# Designing a minibinder against hypoxanthine phosphoribosyltransferase

The target was hypoxanthine phosphoribosyltransferase from Verrucomicrobiota.

Target sequence: MNTVNKPNARLSYKIGRVLLSEEKIQKRILELSAEIREAYRKRPFMILGLLNGSLFFVADLLKNLPLRTEVEFLQLKSYAGTVSTGCIQGLEWIDKKKFEAKNILVIDDILDSGQTLSAVKEKLYDSGALNVEFCVLLKKLKKEQKPIQPKWVGFEIPDVFVVGYGLDFEGMYRGLKSIRSFSLIQK

Starting binder sequence: EEERTLDIPKDRILSAEESKRLPGVIRLRLVSGRVFLAKILKRNPDGSIDAEVITPPKTAADLAAAAQ

A model of the two together, with the target as the first chain:
């Protein structure tokens, strides 16, 4: 491949069928929240929501969790402009004062490679967390072994790119109430 | 399924690489971190391109995991 001058581009693509309906998502939210409440029945916990994609998921879960549940958010970005894939911006904002001696439920939108969650887990334990568990809305089915196995998974989905319910393409489509697959334009 | 278009100005493109093996195919890396292949449908007189996304967008983390 040869590097070329970067052109202005008009991209064509398709937003495919509904993969997960609003109704299906909301039913799963109720199930997950009940399981989470039971798991933390006798111990306080806090939520760490990983933005931006988990916004809708965290908000809907919180409506069904104890009112005293503490919530913090962390915005992470993969470092653009490097070839290093282990560089995740935002981890430096994990504050020991907030996470020391805490039981933490980390909530993310999608488990793809698991590298983001692994980095968050490491940083939280380095900050003195007592326990770190993960809840993801979506887990992609892949052949390769993942370093993180979340305690809770909303749905297992095919290895396709998805938008909606907080998930975006170039900042768009987060507001869809359902999750839809990206579909390639057929000839 | 719904066909969509998105105008991406060049300052939102981190790198653009044309394939030697696949005529008219370009690899785009966006400032957002998304990477995908697109087939160039038209090269416009103003230097812009019309292109069809032909691979699902992936993140840098996705690409790194696949390389291991």
């Amino acid at each position: 491949m040869n590097t070329v001058n970067k052109p202005n581009a008009r991209l064509s693509y398709k937003i495919g069928r509904v993969l997960l309906s609003e109704e299906k998502i909301q039913k799963r939210i109720l199930e997950l929240s009940a399981e989470i409440r039971e798991a933390y029945r006798k111990r306080p916990f806090m939520i760490l929501g990983l933005l931006n994609g988990s916004l809708f998921f965290v908000a809907d879960l919180l409506k069904n969790l104890p009112l005293r549940t503490e919530v913090e958010f962390l915005q992470l970005k993969s470092y653009a402009g490097t070839v290093s894939t282990g560089c995740i911006q935002g981890l430096e904002w994990i504050d020991k004062k907030k996470f020391e001696a805490k039981n933490i439920l980390v909530i993310d939108d999608i488990l793809d490679s698991g590298q983001t969650l692994s980095a968050v887990k490491e940083k939280l334990y380095d900050s003195g967390a007592l326990n770190v568990e993960f809840c993801v809305l979506l887990k992609k089915l892949k052949k390769e072994q993942k370093p993180i196995q979340p305690k809770w998974v909303g749905f297992e989905i095919p290895d396709v790119f998805v938008v909606g319910y907080g998930l975006d393409f170039e900042g768009m489509y987060r507001g869809l109430k359902s999750i839809r697959s990206f579909s390639l334009i057929q000839k | 399924e719904e066909e969509r278009t998105l105008d991406i100005p060049k300052d939102r493109i981190l790198s653009a690489e044309e394939s030697k093996r696949l005529p008219g195919v370009i690899r785009l890396r966006l400032v957002s971190g998304r990477v995908f292949l697109a087939k160039i449908l038209k090269r416009n007189p103003d230097g812009s391109i019309d292109a069809e996304v032909i691979t699902p967008p992936k993140t840098a983390a996705d690409l790194a995991a696949a390389a291991q």

Every structure and outcome here is a computed prediction, with no affinity measurement behind it.

## F36E and L37V

This variant was predicted to be strongly deleterious. In the starting binder, F36 in the fourth strand lay against target L11, while L37 only grazed target M1. The variant could not be placed on the target with confidence. A carboxylate beside a leucine is a plausible cause, although L37V may also have disturbed the binder's fold.

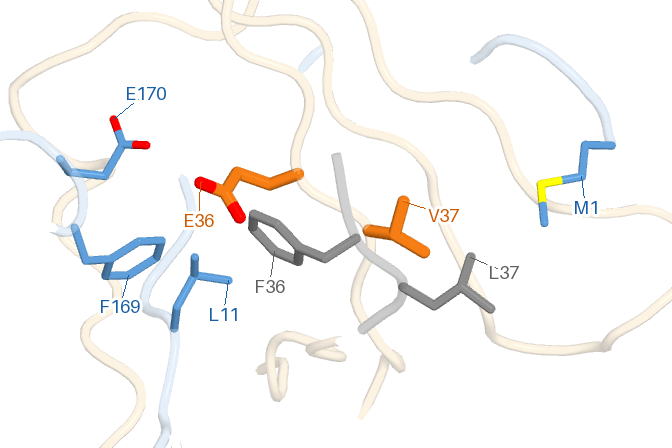
L37V and F36E overlaid on the earlier pose near target M1, L11, F169 and E170, with old side chains gray, new ones orange and target residues blue. Only one of the repeated predictions is pictured each time, with dashes for its possible hydrogen bonds; the text counts only contacts that most of the models share.

## E17Q and E52F

This pair was predicted to be neutral and was not kept. Binder Q17 lost the glutamate's contacts with target M1 and N2. The pose shifted, and position 52, in the fifth strand, moved from target I185 to P7 and A9, forming backbone hydrogen bonds with N8 and R10. The strand apparently found another alignment, with no net advantage.

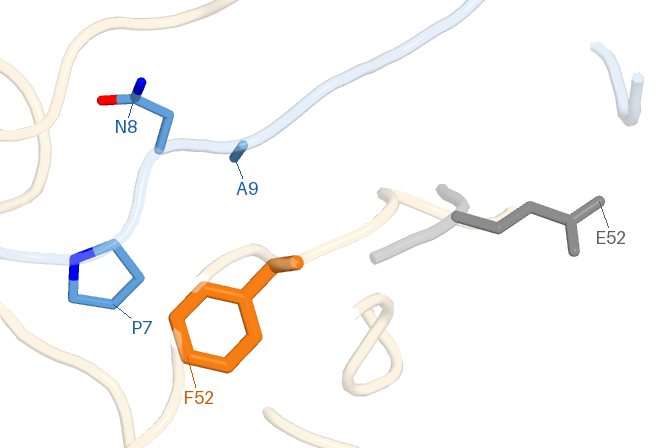
E52F near target P7, N8 and A9, with the old binder overlaid on the new pose.

## L30R and L37R

The variant ranked far lower and had no reliable pose. Binder L30, in the third strand, had rested against target E170, so arginine might seem a natural partner. However, replacing two strand leucines with long, charged residues may have disrupted the binder's own packing. Neither mutation could be blamed alone.

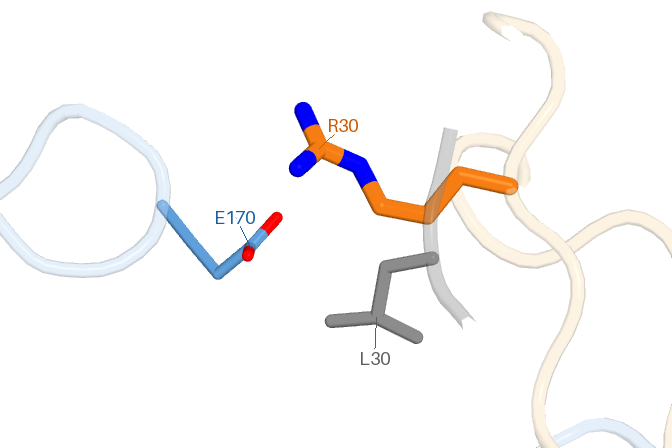
L30R overlaid on the earlier pose, beside target E170.

## L6W and A60Q

These mutations were expected to hurt considerably. In the binder's first strand, W6 kept the backbone hydrogen bond to target L11 and the contacts with E170 and M172, adding Y13 and F169. Helix residue Q60 newly reached target G81 and V83. However, binder R12 lost its salt bridge to target E170, and binder E1 its hydrogen bond to target S183. The bulky indole may have displaced neighboring polar interactions.

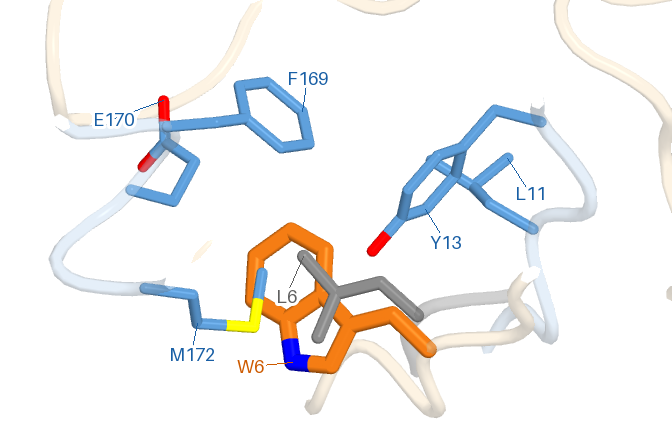
L6W among target L11, Y13, F169, E170 and M172.

## R12Q and E52D

This variant ranked lower than the parent sequence. Binder D52 still touched target I185, as the glutamate had. In a binder loop, Q12 gave up the arginine's salt bridge with target E170 and found no lasting replacement. Losing that charge pair was the likelier cause.

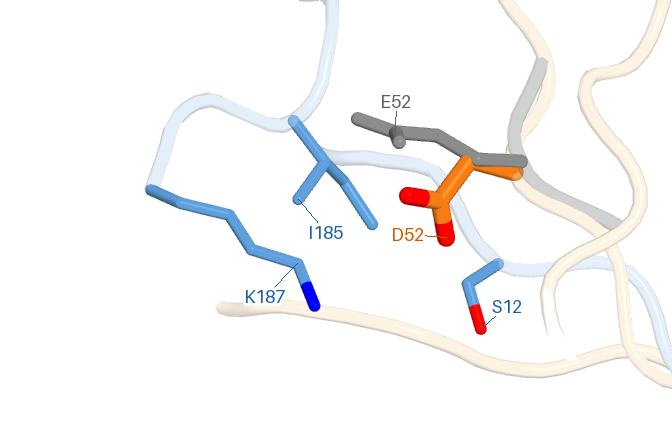
E52D with target S12, I185 and K187.

## P56I and K58R

Together, these loop mutations were predicted to be deleterious. Binder I56 settled against target F161, F169 and F182, where the proline had only brushed F161 and L184. But binder P57 lost F161 and F169, so the isoleucine largely took over existing contacts. Binder R58 sat near the like-charged target K140, whereas K58 had had no steady partner, and binder E2 lost its backbone bond to target I15.

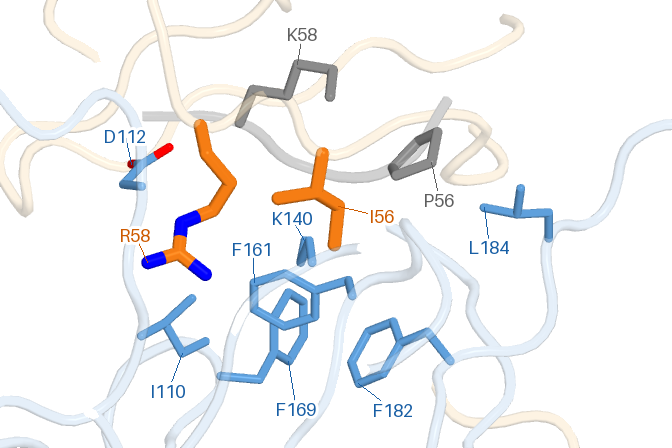
P56I and K58R near target D112, K140, F161, F169, F182 and L184.

## R34L and T55S

This pair was predicted to be beneficial and became the new parent sequence. Binder R34, in the fourth strand, had touched target F161 and made a salt bridge and a hydrogen bond with D168. L34 traded those polar interactions for packing against both F161 and F169. Binder S55, like the threonine, scarcely reached target L184. The aromatic patch probably suited a nonpolar side chain better than a charge, though R34L was not tested alone.

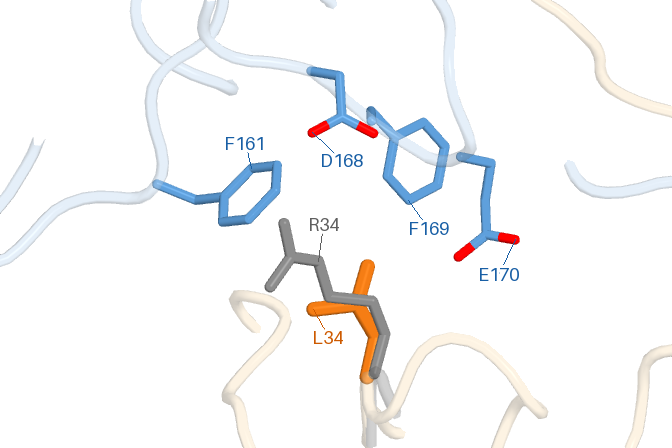
R34L beside target F161, D168, F169 and E170.

## L14R and L34F

The combination was predicted to be neutral, so the parent sequence stayed. Binder F34 met the same target phenylalanines as the leucine, F161 and F169, suggesting room for a ring but no clear reward. In the second strand, R14 loosened the leucine's contact with target A80, while binder E17 and E18 gained contacts near the target's N-terminus.

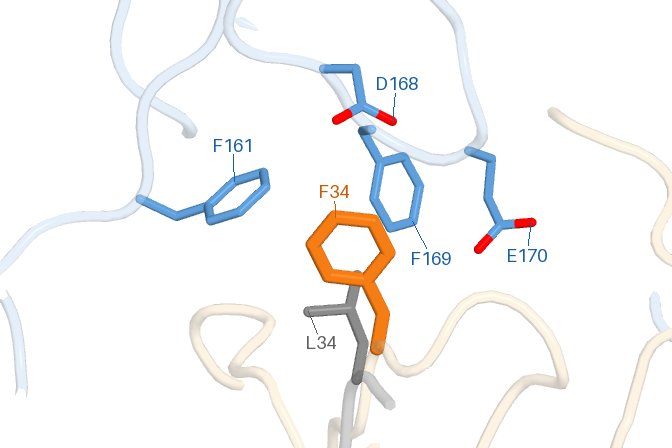
L34F beside target F161, D168, F169 and E170.

## S15T and A64L

This variant ranked level with the parent sequence and was set aside. Binder position 15 remained at the fringe, near target K6. In the helix, L64 made fuller contact with target T85 than the alanine had. A leucine against a small polar residue at the periphery may bury too little nonpolar surface to matter.

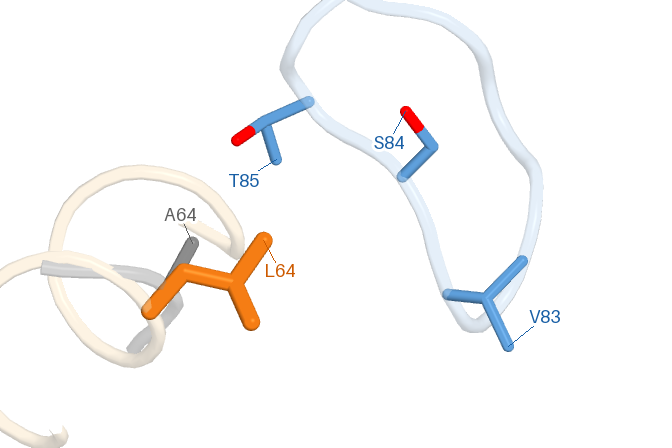
A64L near target V83, S84 and T85.

## E2D and L6I

These mutations were expected neither to help nor to hurt, and were not adopted. Binder D2 preserved the backbone hydrogen bond to target I15, which needs no particular side chain. Binder I6 kept its backbone bond to target L11 and its contacts with E170 and M172, but exchanged F169 for L11 and Y13. Binder L28 also reached target L11. The packing was rearranged without evident gain.

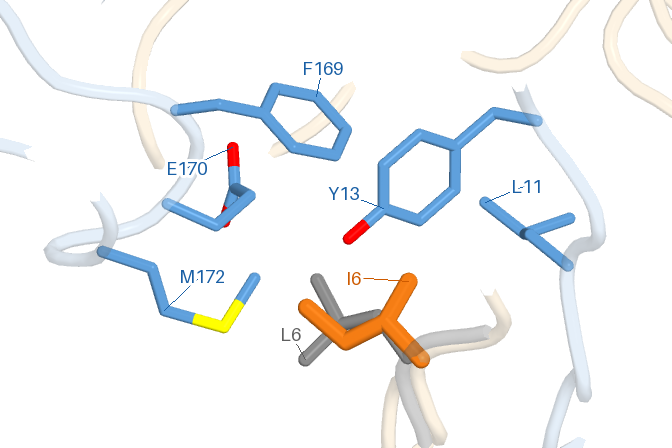
L6I among target L11, Y13, F169, E170 and M172.

## L6I and D62E

This variant ranked higher, and both mutations were carried forward. Binder I6 repacked as in the previous variant. In the helix, D62 had formed a salt bridge with target K142 while lying near the acidic D112. The longer E62 bridged both K140 and K142 and rested against D112, although it approached the like-charged D159. Since L6I with E2D had been neutral, the glutamate's extra reach was the likelier source of the gain.

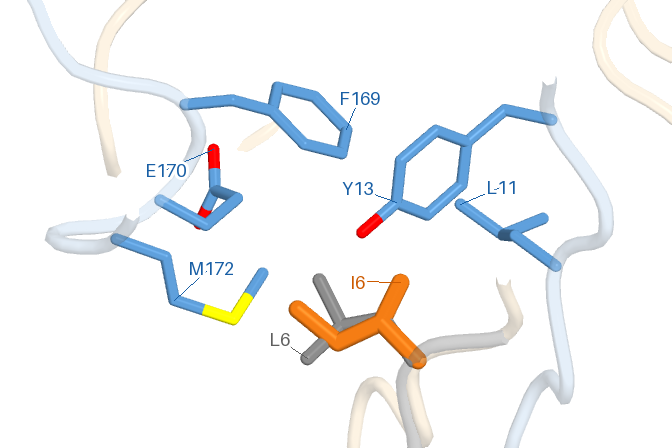
L6I with target L11, Y13, F169, E170 and M172.

## E3T and P9N

The pair was predicted to be highly deleterious, and no dependable pose emerged. Binder E3, in the first strand, had lain against target K14, while P9 in the following loop hardly touched target N8. Threonine removed a negative charge near a lysine, and asparagine removed proline's backbone restraint. Either could have mattered.

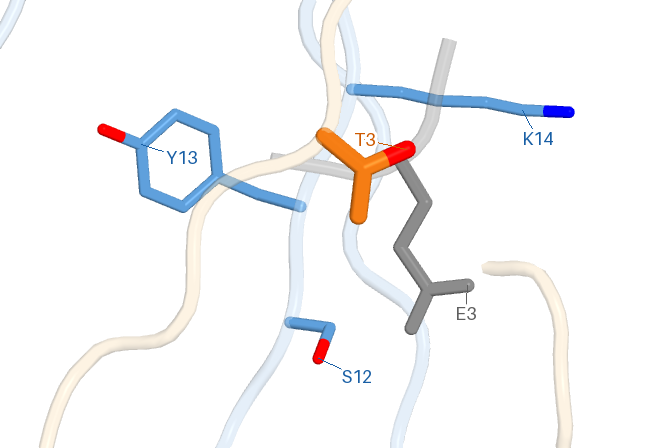
E3T near target S12, Y13 and K14.

## P9N and P56D

This variant ranked much lower, again without a trustworthy pose. Binder P56 had rested on target L184, a poor partner for aspartate. P9N had now appeared in two severe losses despite the proline's minimal target contact, hinting that P9 shapes the binder's loop. Its companion mutations left that uncertain.

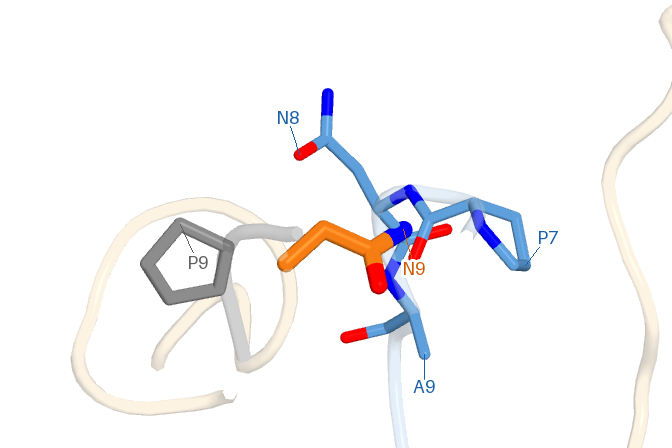
P9N overlaid on the earlier pose, near target P7, N8 and A9.

## I8Y and L28H

These mutations were expected to hurt badly. Binder I8 in the first strand and L28 in the third had both contacted target L11, and I8 had also made a backbone hydrogen bond with target A9. The variant's placement was uncertain. Larger, more polar rings probably fitted poorly into this aliphatic cluster.

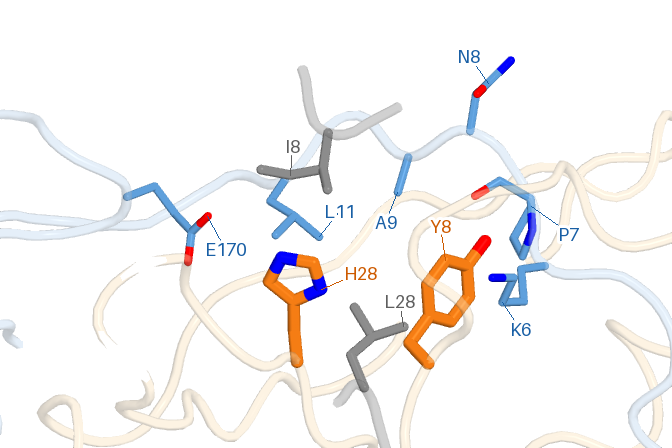
I8Y and L28H overlaid on the earlier pose, near target K6, P7, N8, A9, L11 and E170.

## L34M and K58E

The variant ranked far below the parent sequence. Binder M34 held on to target F161 but lost F169. Binder K58 had by now formed a salt bridge with target D159, despite lying near K142, whereas E58 had no stable contact. Binder E2 also lost its backbone bond to target I15, and binder V53 its contact with target L11. Thinner packing and the charge reversal may both have contributed.

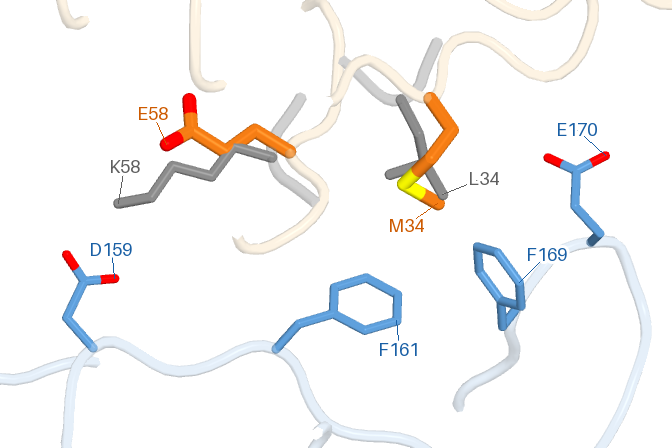
L34M and K58E near target D159, F161, F169 and E170.

## K39R and P56K

This pair was predicted to be neutral and was not retained. Binder R39 just reached target K187, where the lysine had had no lasting contact. Binder K56 left the proline's partner, target L184, to lie along V160 and F161 and form a salt bridge with D159, close to the like-charged K140. Binder K58 lost its own bridge to D159, so one lysine seemed simply to replace the other.

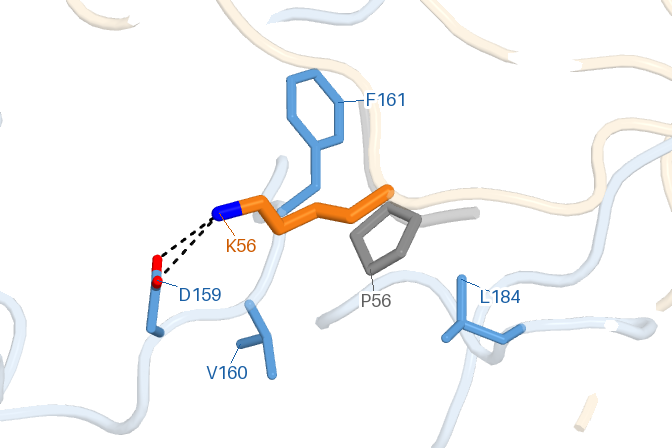
P56K with target D159, V160, F161 and L184.

## K10A and S32D

These loop mutations were predicted to be strongly deleterious. Binder A10 kept the backbone hydrogen bond to target N8 and the contacts with K6 and P7, but no longer packed against N8. Binder S32 had hydrogen-bonded to target E170, and D32 instead put a negative charge beside that carboxylate. Repulsion was a likely contributor, though its effect could not be separated from that of K10A.

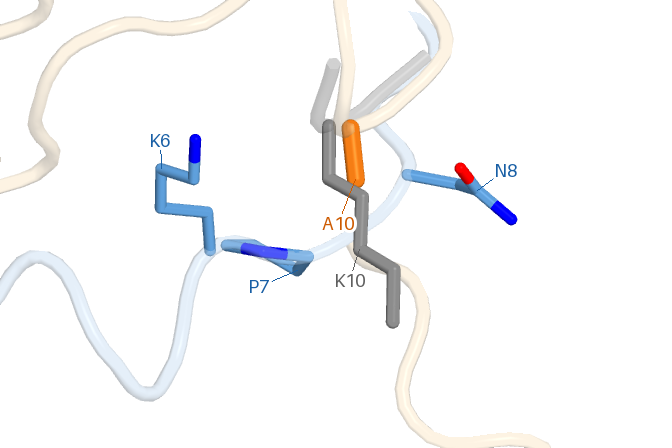
K10A near target K6, P7 and N8.

## The final design

The best design carried L6I, R34L, T55S and D62E. It ranked far higher than the starting binder, and its interface was predicted with confidence.

Final binder sequence: EEERTIDIPKDRILSAEESKRLPGVIRLRLVSGLVFLAKILKRNPDGSIDAEVISPPKTAAELAAAAQ

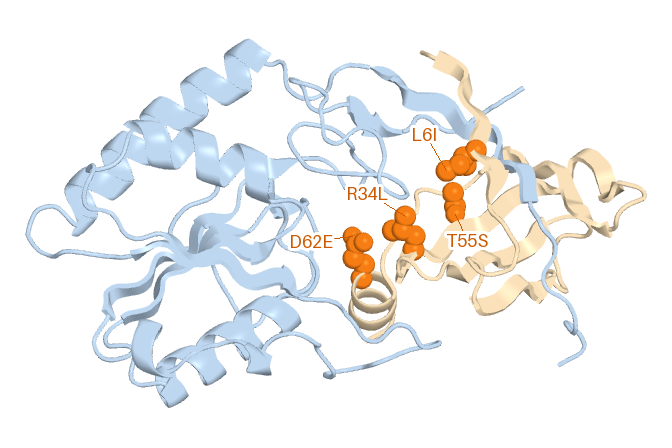
The final complex, with the target pale blue, the binder pale orange and side chains that differ from the start shown as orange spheres.

## What this target wants from a binder

The predictions favored a binder anchored by backbone hydrogen bonds along target residues N8 to I15, made mainly by binder positions 2, 4, 6, 8, 49, 51 and 53. Around target L11, they favored nonpolar side chains: binder I6, I8, L28, F36 and V53. Leucine or isoleucine suited position 6, and leucine or phenylalanine suited position 34, against target F161 and F169.

Around this core, the preferred designs matched the target's polar groups. Binder R12 and S32 engaged target E170, a lysine at 58 or 56 met target D159, and a glutamate at 62 reached target K140 and K142.

The predictions argued against tryptophan at binder position 6, charged or polar residues around target L11, and acids at binder positions 32, 56 and 58. They also counseled keeping binder P9, L30 and L37. Because every variant carried two mutations, these single-position preferences remain inferences.